Substitutions in an antibody Fv modelled against a bacterial hydrolase

The target was a Zn-dependent hydroxyacylglutathione hydrolase from Paenibacillus, and the sequence used may represent one domain of it. The site was a largely helical surface on which aromatic and aliphatic side chains lay among polar and charged ones. All structures and outcomes given here were computed with a structural model and, although plausible, have not been verified by experiment.

Target sequence: MTAREMHAQEVAMKAIDREELFILDVRNPSDFEEWKIEGRNFQLLNIPYFDLIDGVEEILDQIPSELEVLVVCAKEGSSIMVADMLAEQGRSVAYLKGGMKAGANILYR

Starting Fv: VH: QVQLKQSGPGLVQPSQSLSITCTVSGFSLTDYIVHWVRQSPGKGLEWLGLIFPKGRTSYSPAFISRLSISEDNSKSQVFFKMNSLQADDTAIYFCARWFQEDFPGGLDYWGQGTSVTVSS VL: DIVMTQSQKFMSTTVGDRVSITCKASQNIGNYLAWYQQKPGQSPKLLIYSASSRHTGVPDRFTGSGSGTDFTLTISNMQSEDLADYFCQQSYQFSNITFGGGTKLEIK

Here is the predicted structure of the unmutated complex.
């Protein structure tokens, strides 16, 4: 199963509608602390991509198998890489098109 | 104002050890991978190793037996040590930061280099 | 080891010309390719990452292309300040990065 593309508008609508979403943010710790995607029923986990270069097997128990997982990074490169690894492990996954940089106008409060 | 500033001796006698300190500013070692690369006329650019933000290291197979990389995040410093230097280890040694805003990246900021001569 | 070959060690050109510098990998490395510029007495400077993405502040005249094993750095409208050595670098093996031998660009 390949990761699907999710746009910032869809994420914003999910926040407005109070939908559940699991967000795996693979940016460095400082960028995550500065700002992050938020929603009333969103779950956030930050695991920098440099911890995942060799695979995702060791963190799978932190990733739900019943929810779609949205992987985000600054742009797209590392989020697509991690999303593909999770899809190979049987997770339902998406990546944020254009990353946090492209989505900031819609998602940043 | 990302900077990597290098220190260490420029002249080393054969069989001695080389130690270089790379002091970083404008970014945190908890956020970025730091690599070590050397450059010599005979061998060009050679990758030596890296250190991940949590302290895990990887070394080039050619250097793994005599190379040690470590760090002290509280001082913003990365430490490079190479043992048993010989004449063909004469080179300019660099620390460099791995660009991480996209993937795959590259080495976006480099130290000024430490010129090392191994004298006979 | 993945061998990165830059078959052209020296290239001569003139201001305003178009120059293409080639780099060949000994195996498929996808887009795990970066290009560096190094001027005399200076540290390398990142030009291109991910085979074709320009690093911040790099002029539009620098273009990276290719994937797999064959890669090209193209400089359009050559400027006198482009006199430098140019190196390719693979990161497909992240724990065994290798560089090309370099191409020295000279202006006549």
């Amino acid at each position: 199963m390949t990761a699907r593309e999710m746009h910032a508008q869809e994420v914003a609508m999910k926040a407005i509608d109070r939908e559940e979403l699991f967000i795996l943010d693979v940016r460095n710790p400082s960028d995550f602390e500065e700002w992050k995607i938020e929603g009333r029923n969103f779950q956030l986990l930050n695991i920098p991509y440099f911890d995942l270069i060799d695979g995702v097997e060791e963190i799978l128990d932190q990733i739900p198998s019943e929810l779609e997982v949205l992987v985000v990074c600054a742009k797209e490169g590392s989020s697509i890489m991690v999303a593909d690894m999770l899809a190979e492990q049987g997770r339902s996954v998406a990546y944020l098109k254009g990353g946090m940089k492209a989505g900031a106008n819609i998602l940043y409060r | 104002q990302v900077q990597l500033k290098q220190s260490g001796p420029g002249l080393v006698q054969p069989s001695q050890s080389l130690s270089i300190t790379c002091t970083v500013s404008g970014f945190s070692l908890t956020d970025y991978i730091v690599h070590w690369v050397r450059q010599s006329p005979g061998k060009g650019l050679e990758w030596l190793g890296l250190i991940f933000p949590k302290g895990r290291t990887s070394y080039s197979p050619a250097f793994i037996s005599r190379l040690s990389i470590s760090e002290d995040n509280s001082k913003s410093q990365v430490f490079f040590k190479m043992n048993s230097l010989q004449a063909d280890d004469t080179a300019i040694y660099f620390c460099a930061r791995w660009f991480q805003e996209d993937f795959p990246g590259g080495l976006d900021y480099w130290g000024q280099g430490t010129s090392v001569t191994v004298s006979s | 080891d993945i061998v990165m070959t830059q078959s052209q060690k020296f290239m001569s050109t003139t201001v305003g010309d178009r120059v293409s510098i080639t780099c060949k990998a000994s195996q498929n490395i996808g887009n795990y390719l970066a290009w560096y510029q190094q001027k005399p007495g200076q540290s390398p400077k990142l030009l291109i990452y991910s085979a074709s993405s320009r690093h911040t502040g790099v002029p539009d005249r620098f273009t990276g292309s290719g994937s797999g094993t064959d890669f090209t750095l193209t400089i359009s409208n050559m400027q006198s300040e482009d006199l430098a050595d140019y190196f390719c670098q693979q990161s497909y093996q992240f724990s065994n990065i290798t560089f090309g031998g370099g191409t020295k660009l000279e202006i006549k």

Numbering is sequential along each chain, and binder residues are marked VH or VL. Each trial was made on the best design so far, called the template, and compared with it.

At the start, VH Asp31 in CDR-H1 lay against target Asn28 and hydrogen-bonded to target Ser30. VH Ile33, Phe52 and Pro53 gathered around target Phe50, while VH Lys54 and Arg56 in CDR-H2 formed salt bridges with target Asp51 and Asp54. CDR-H3 reached target Tyr49, Lys75, Gly77, Ser78, Met81 and Lys101, and VL Phe94 in CDR-L3 rested on target Ile53.

The first trial, VH Phe52Leu/Arg56Tyr/Phe99His/Phe103Pro, ranked far lower than the starting design. The model could not place the variant reliably. VH Phe52 had covered target Phe50, VH Arg56 had paired with target Asp54, and VH Phe99 had grazed target Tyr49. VH Phe103 had spanned target Tyr49, Gly77, Ser78 and Met81, a surface that proline seems too small to cover, but no single substitution could be blamed.

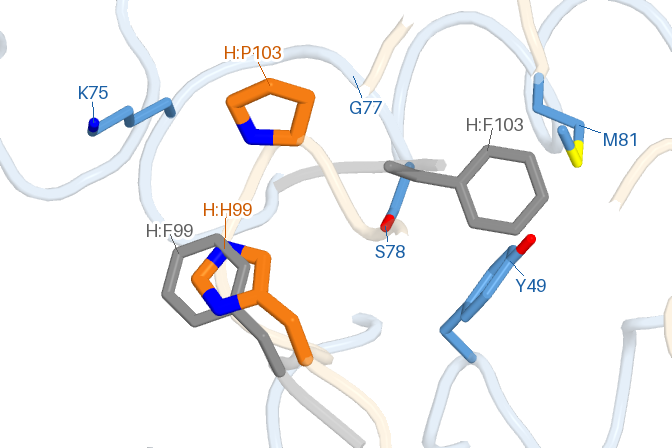
VH Phe103Pro/Phe99His near target Tyr49, Gly77 and Met81, with old side chains gray, new ones orange and target residues blue. Each close-up shows one of several predicted models, with close polar atoms joined by dashes; the description keeps to bonds found in a majority of the models.

VH Thr30Arg was predicted to bind more tightly. The threonine in CDR-H1 had only brushed target Pro29 and Phe50, whereas arginine hydrogen-bonded to target Ser30 and formed a salt bridge with target Glu33. Its length and positive charge probably let it use polar partners beyond the reach of threonine. This variant became the template.

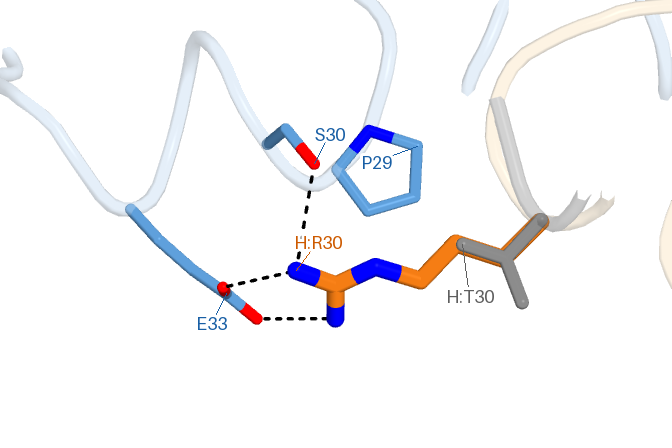
VH Thr30Arg with target Pro29, Ser30 and Glu33.

With VH Pro53Leu, predicted binding was much weaker. The proline had sat against target Phe50, but leucine met target Pro48 instead. The salt bridges from VH Lys54 to target Asp51 and from VH Glu101 to target Lys101 disappeared, and VH Asp102 traded its hydrogen bond to the backbone of target Gly77 for a salt bridge with target Lys75. Such distant effects suggested that the larger residue had shifted the whole interface.

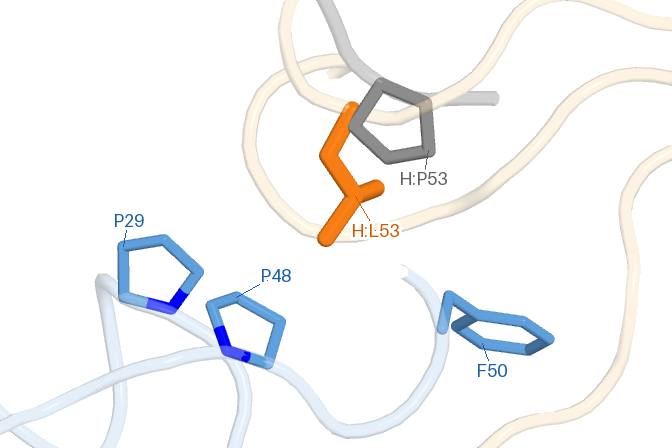
VH Pro53Leu with target Pro29, Pro48 and Phe50.

VH Asp31His was far less likely to bind, by the model, and gave no dependable complex. Besides touching target Asn28, the aspartate had hydrogen-bonded to both the side chain and the backbone of target Ser30. A compact carboxylate accepts such bonds well, and the bulkier imidazole ring presumably could not reproduce their geometry.

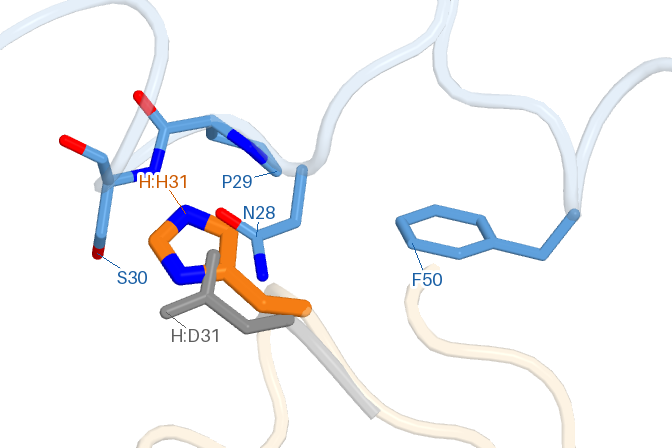
VH Asp31His laid onto the template's pose, with target Asn28, Ser30 and Phe50.

Combining VH Phe52Met/Phe103His with VL Tyr49Lys/Phe94Leu gave a design that was predicted to bind worse. VH Met52 kept the template's contact with target Ile53 but lost target Phe50. VH His103 still lay against target Gly77, Ser78 and Met81, and VL Leu94 against target Ile53. In the framework, VL Lys49 gave up the tyrosine's slight contact with target Lys75. Weaker packing around target Phe50 was one possible cause, although it was not isolated.

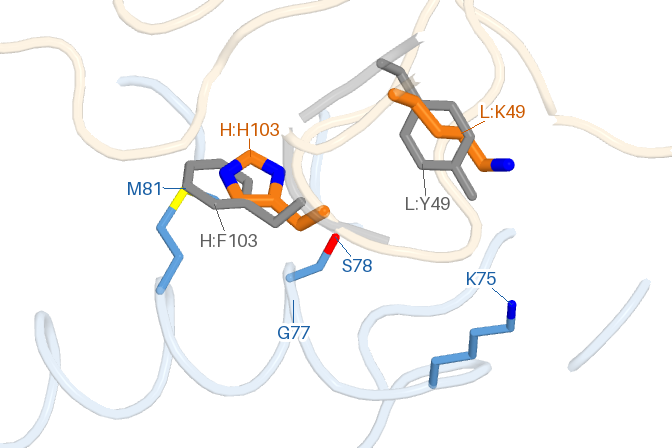
VH Phe103His and VL Tyr49Lys with target Lys75, Gly77, Ser78 and Met81.

VH Pro53Ile ranked far below the template. No reliable binding arrangement emerged, so the fate of the contact with target Phe50 could not be seen. Isoleucine and leucine are both hydrophobic, which suggested that this position depended on proline's compact ring or its restraint of the CDR-H2 backbone.

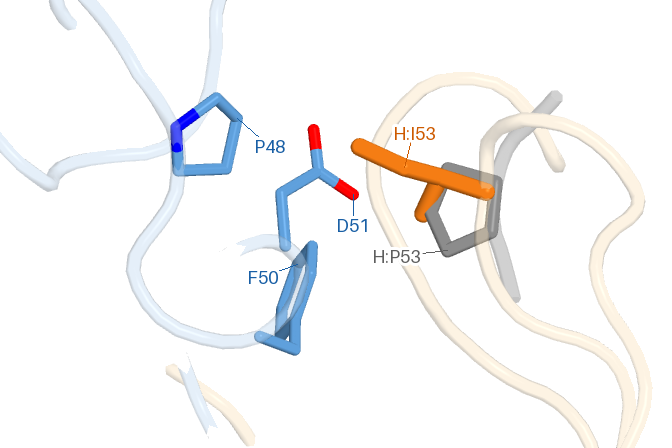
VH Pro53Ile with target Pro48, Phe50 and Asp51.

The model predicted weaker binding for VH Arg56Met. The salt bridge to target Asp54 was lost, and methionine found no stable partner. It offered much of arginine's length without the charge that the exposed carboxylate apparently favored.

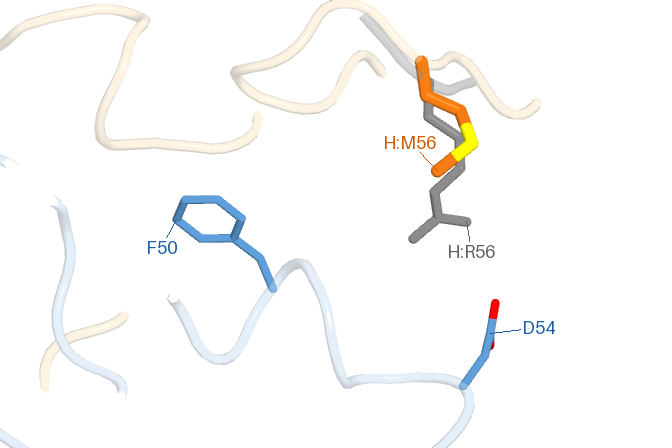
VH Arg56Met with target Phe50 and Asp54.

VH Asp31Leu/Ile33Val/Lys54Tyr/Gln100Met was predicted to bind far worse, and its position on the target was uncertain. The original side chains had, respectively, hydrogen-bonded to target Ser30, touched target Phe50, paired with target Asp51 and leaned on target Tyr49. Leucine has no side-chain group that could bond to the serine, but any of the substitutions may have contributed.

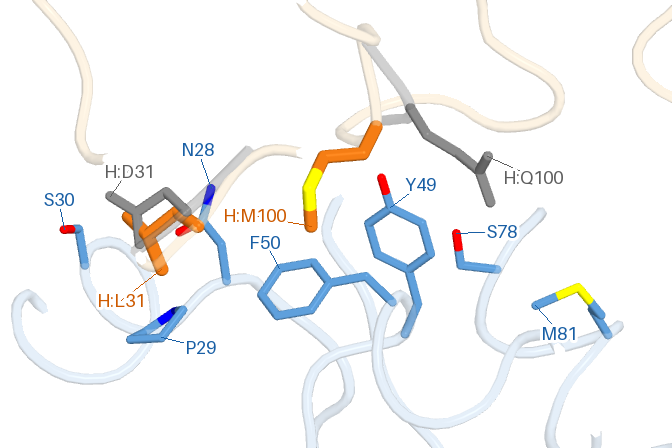
VH Asp31Leu/Gln100Met laid onto the template's pose, with target Asn28, Ser30 and Tyr49.

VH Tyr32Arg ranked about level with the template and was not kept. Both side chains only skimmed target Asn28. Elsewhere, VH Gln100 gained a hydrogen bond to that asparagine while VH Glu101 lost its salt bridge with target Lys101, changes that may have offset each other.

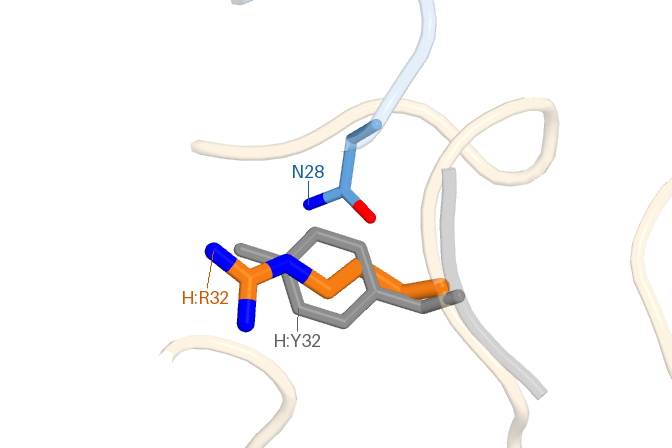
VH Tyr32Arg with target Asn28.

VH Arg56Ile was less likely to bind, by the model. Like methionine, isoleucine gave up the salt bridge with target Asp54 and made no lasting contact in return. The agreement between differently shaped hydrophobic residues pointed to the missing charge as the cause.

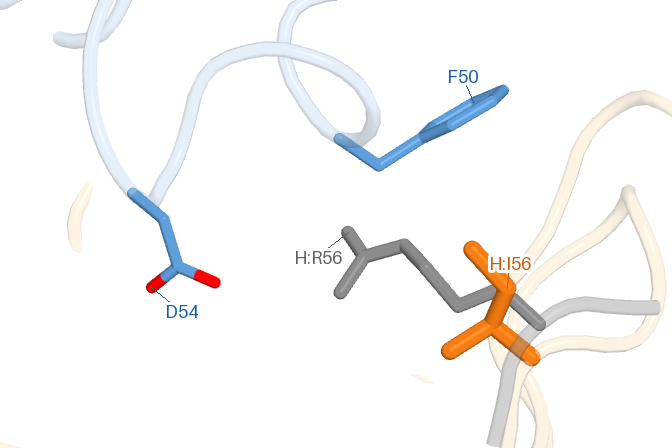
VH Arg56Ile with target Phe50 and Asp54.

The trial of VH Arg30Lys/Asp31Asn/Phe52Leu/Gln100Leu ranked much lower. The model settled on no convincing complex. The substitutions altered the polar links to target Ser30 and Glu33 together with the packing against target Tyr49, Phe50 and Ile53. Lysine keeps arginine's charge and asparagine keeps aspartate's shape, but whether either would have been tolerated alone remained unknown.

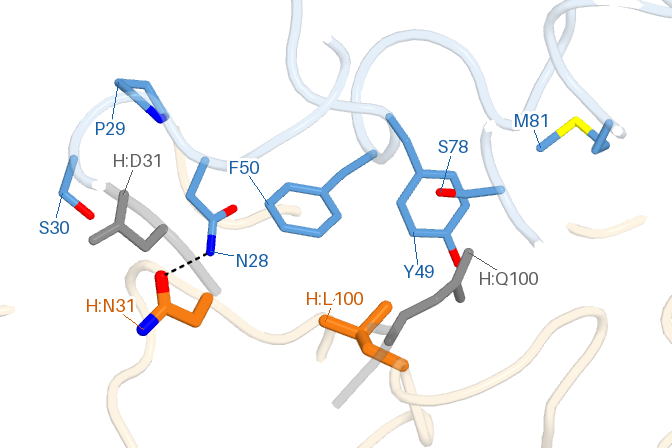
VH Asp31Asn/Gln100Leu with target Asn28, Ser30 and Tyr49.

VH Gln100Asp was predicted to bind better. The glutamine in CDR-H3 had rested against target Tyr49, whereas the shorter aspartate hydrogen-bonded to target Asn28, and VH Asp31 gained packing against target Ser30. The new carboxylate also lay near the target's own Asp31, a pairing of like charges that the gains apparently outweighed. This substitution joined VH Arg30 in the template.

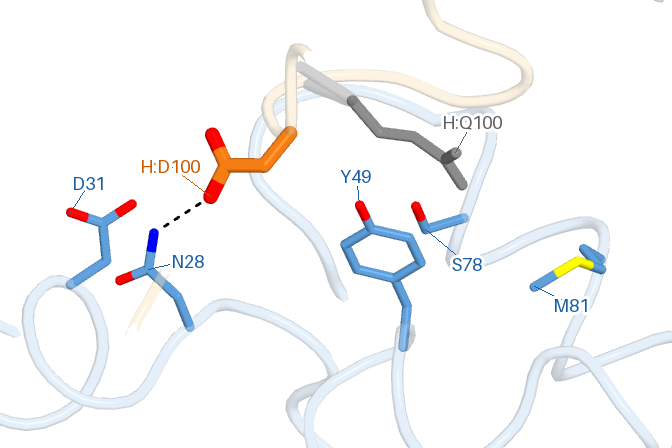
VH Gln100Asp with target Asn28, Asp31 and Tyr49.

VH Ile33Leu/Glu101Ala/Asp102Trp with VL Phe94Tyr was predicted to bind far more weakly. It could not be positioned with confidence. VH Glu101 had touched target Ala74, paired with target Lys101 and shared a backbone hydrogen bond with target Lys75, while VH Asp102 had engaged target Lys75 and the Gly77 backbone. Removing both acids from this basic patch was plausibly costly, although the residues facing target Phe50 and Ile53 changed too.

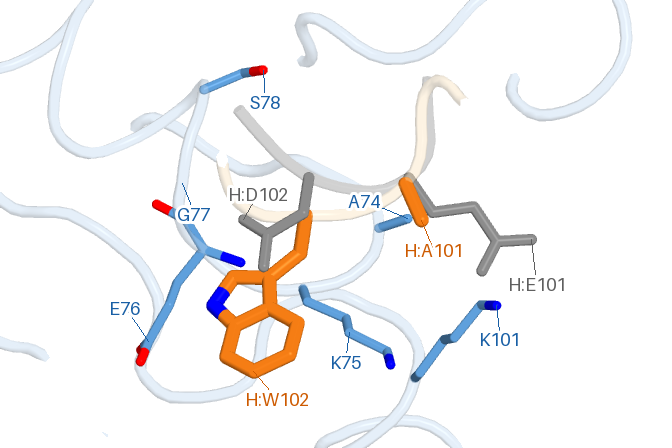
VH Asp102Trp/Glu101Ala with target Lys75, Gly77 and Lys101.

VH Phe52Tyr/Trp98Tyr/Phe99Asn with VL Tyr49Val ranked higher. VH Tyr52 kept an aromatic ring against target Phe50, and VH Tyr98 packed against target Tyr49, which the tryptophan had only grazed. VH Asn99 stayed marginal, and VL Val49 lost the tyrosine's hydrogen bond to target Lys75. VH Asp102 formed a salt bridge with that lysine in place of its earlier packing and its bond to target Gly77, and VH Glu101 lost its backbone bond. Closer packing on target Tyr49 and the new charge pair may have helped, but credit could not be divided, and the whole set entered the template.

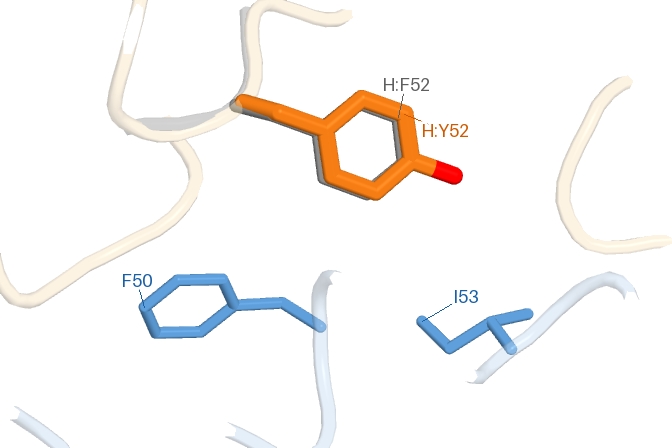
VH Phe52Tyr with target Phe50 and Ile53.

VH Tyr32Phe left predicted binding essentially unchanged and was not carried forward. The ring remained at the fringe of target Asn28, although VH Asp100 gained contact with target Tyr49. Together with the arginine trial, this suggested that the side chain at VH position 32 contributed little.

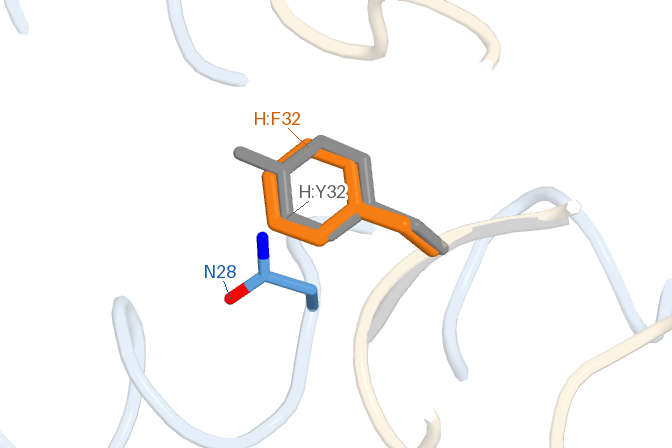
VH Tyr32Phe with target Asn28.

By the model, VH Tyr32Phe/Lys54Arg/Phe103Leu with VL Phe94Tyr was much less likely to bind. No trustworthy complex resulted. VH Tyr32Phe had been neutral alone, and VH Lys54 was by now only in slight contact with target Asp51. Suspicion therefore fell on VH Phe103, which had spanned target Tyr49, Ile53, Gly77, Ser78 and Met81, and on VL Phe94, which had also met target Ile53.

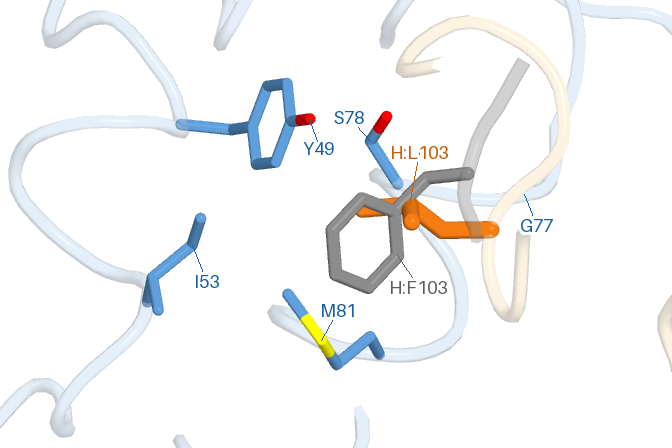
VH Phe103Leu with target Tyr49, Ile53, Gly77, Ser78 and Met81.

VH Arg30Lys/Lys54Ser/Phe103Trp with VL Phe94Asp ranked far lower, again without a well-defined binding mode. Tryptophan may have been too large for the space that VH Phe103 filled, and VL Asp94 put a charge where a ring had faced hydrophobic target Ile53. The links from VH Arg30 to target Ser30 and Glu33 were also at stake, so the cause remained open.

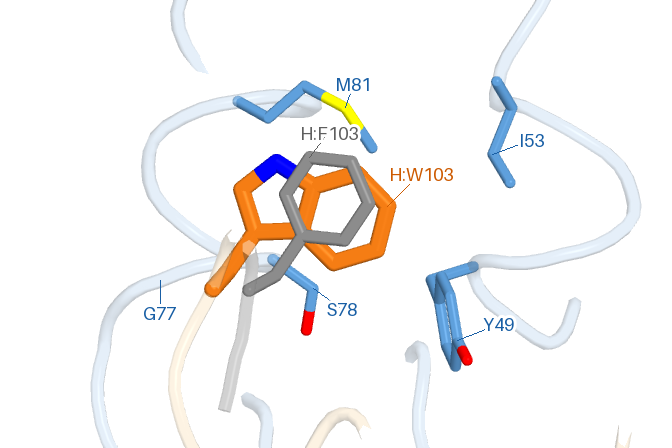
VH Phe103Trp laid onto the template's pose, with target Tyr49, Ile53 and Met81.

VH Phe103Leu alone was predicted to bind much worse. Leucine still touched target Tyr49, Gly77 and Ser78 but no longer reached target Ile53 or Met81. VH Asp102 kept only packing against target Lys75 in place of its salt bridge. VH Asp100 gained contact with target Tyr49 and moved away from target Asp31, without making up the loss. The broad phenyl ring seemed necessary to span this surface, and its replacement could have accounted for the result of the earlier combination containing VH Leu103.

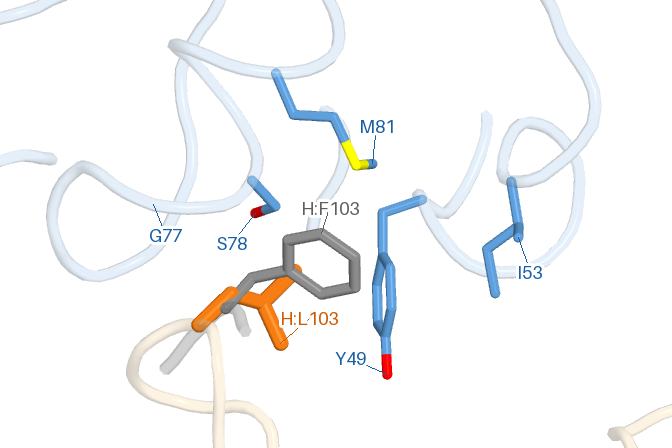
VH Phe103Leu with target Tyr49, Ile53, Gly77, Ser78 and Met81.

The best design carried VH Thr30Arg/Phe52Tyr/Trp98Tyr/Phe99Asn/Gln100Asp and VL Tyr49Val. It ranked far higher than the starting design, and its interface was modelled with confidence.

Final Fv: VH: QVQLKQSGPGLVQPSQSLSITCTVSGFSLRDYIVHWVRQSPGKGLEWLGLIYPKGRTSYSPAFISRLSISEDNSKSQVFFKMNSLQADDTAIYFCARYNDEDFPGGLDYWGQGTSVTVSS VL: DIVMTQSQKFMSTTVGDRVSITCKASQNIGNYLAWYQQKPGQSPKLLIVSASSRHTGVPDRFTGSGSGTDFTLTISNMQSEDLADYFCQQSYQFSNITFGGGTKLEIK

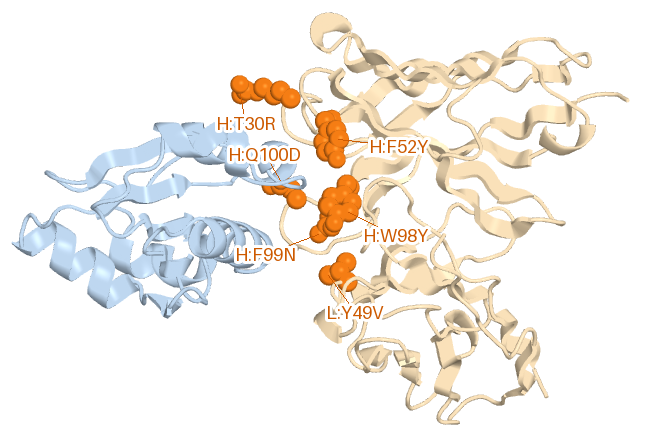
The final complex, with the target pale blue, the binder pale orange and side chains that differ from the start as orange spheres.

The predictions favored a closely fitted hydrophobic center. Phenylalanine at VH 103 covered the surface from target Tyr49 and Ile53 to Met81, and proline at VH 53 met target Phe50. VH Ile33, VH Tyr52, VH Tyr98 and VL Phe94 completed this packing, although none was tested alone. Around the center, the model favored matched polar side chains: arginine at VH 30 for target Ser30 and Glu33, aspartates at VH 31 and 100 for target Ser30 and Asn28, and arginine at VH 56 for target Asp54. The acids at VH 101 and 102 suited target Lys101 and Lys75, on less direct evidence, while VH 32 tolerated both substitutions tried. The changes to avoid, by these predictions, were branched aliphatic residues at VH 53, histidine at VH 31, hydrophobic replacements at VH 56 and a smaller aliphatic side chain at VH 103.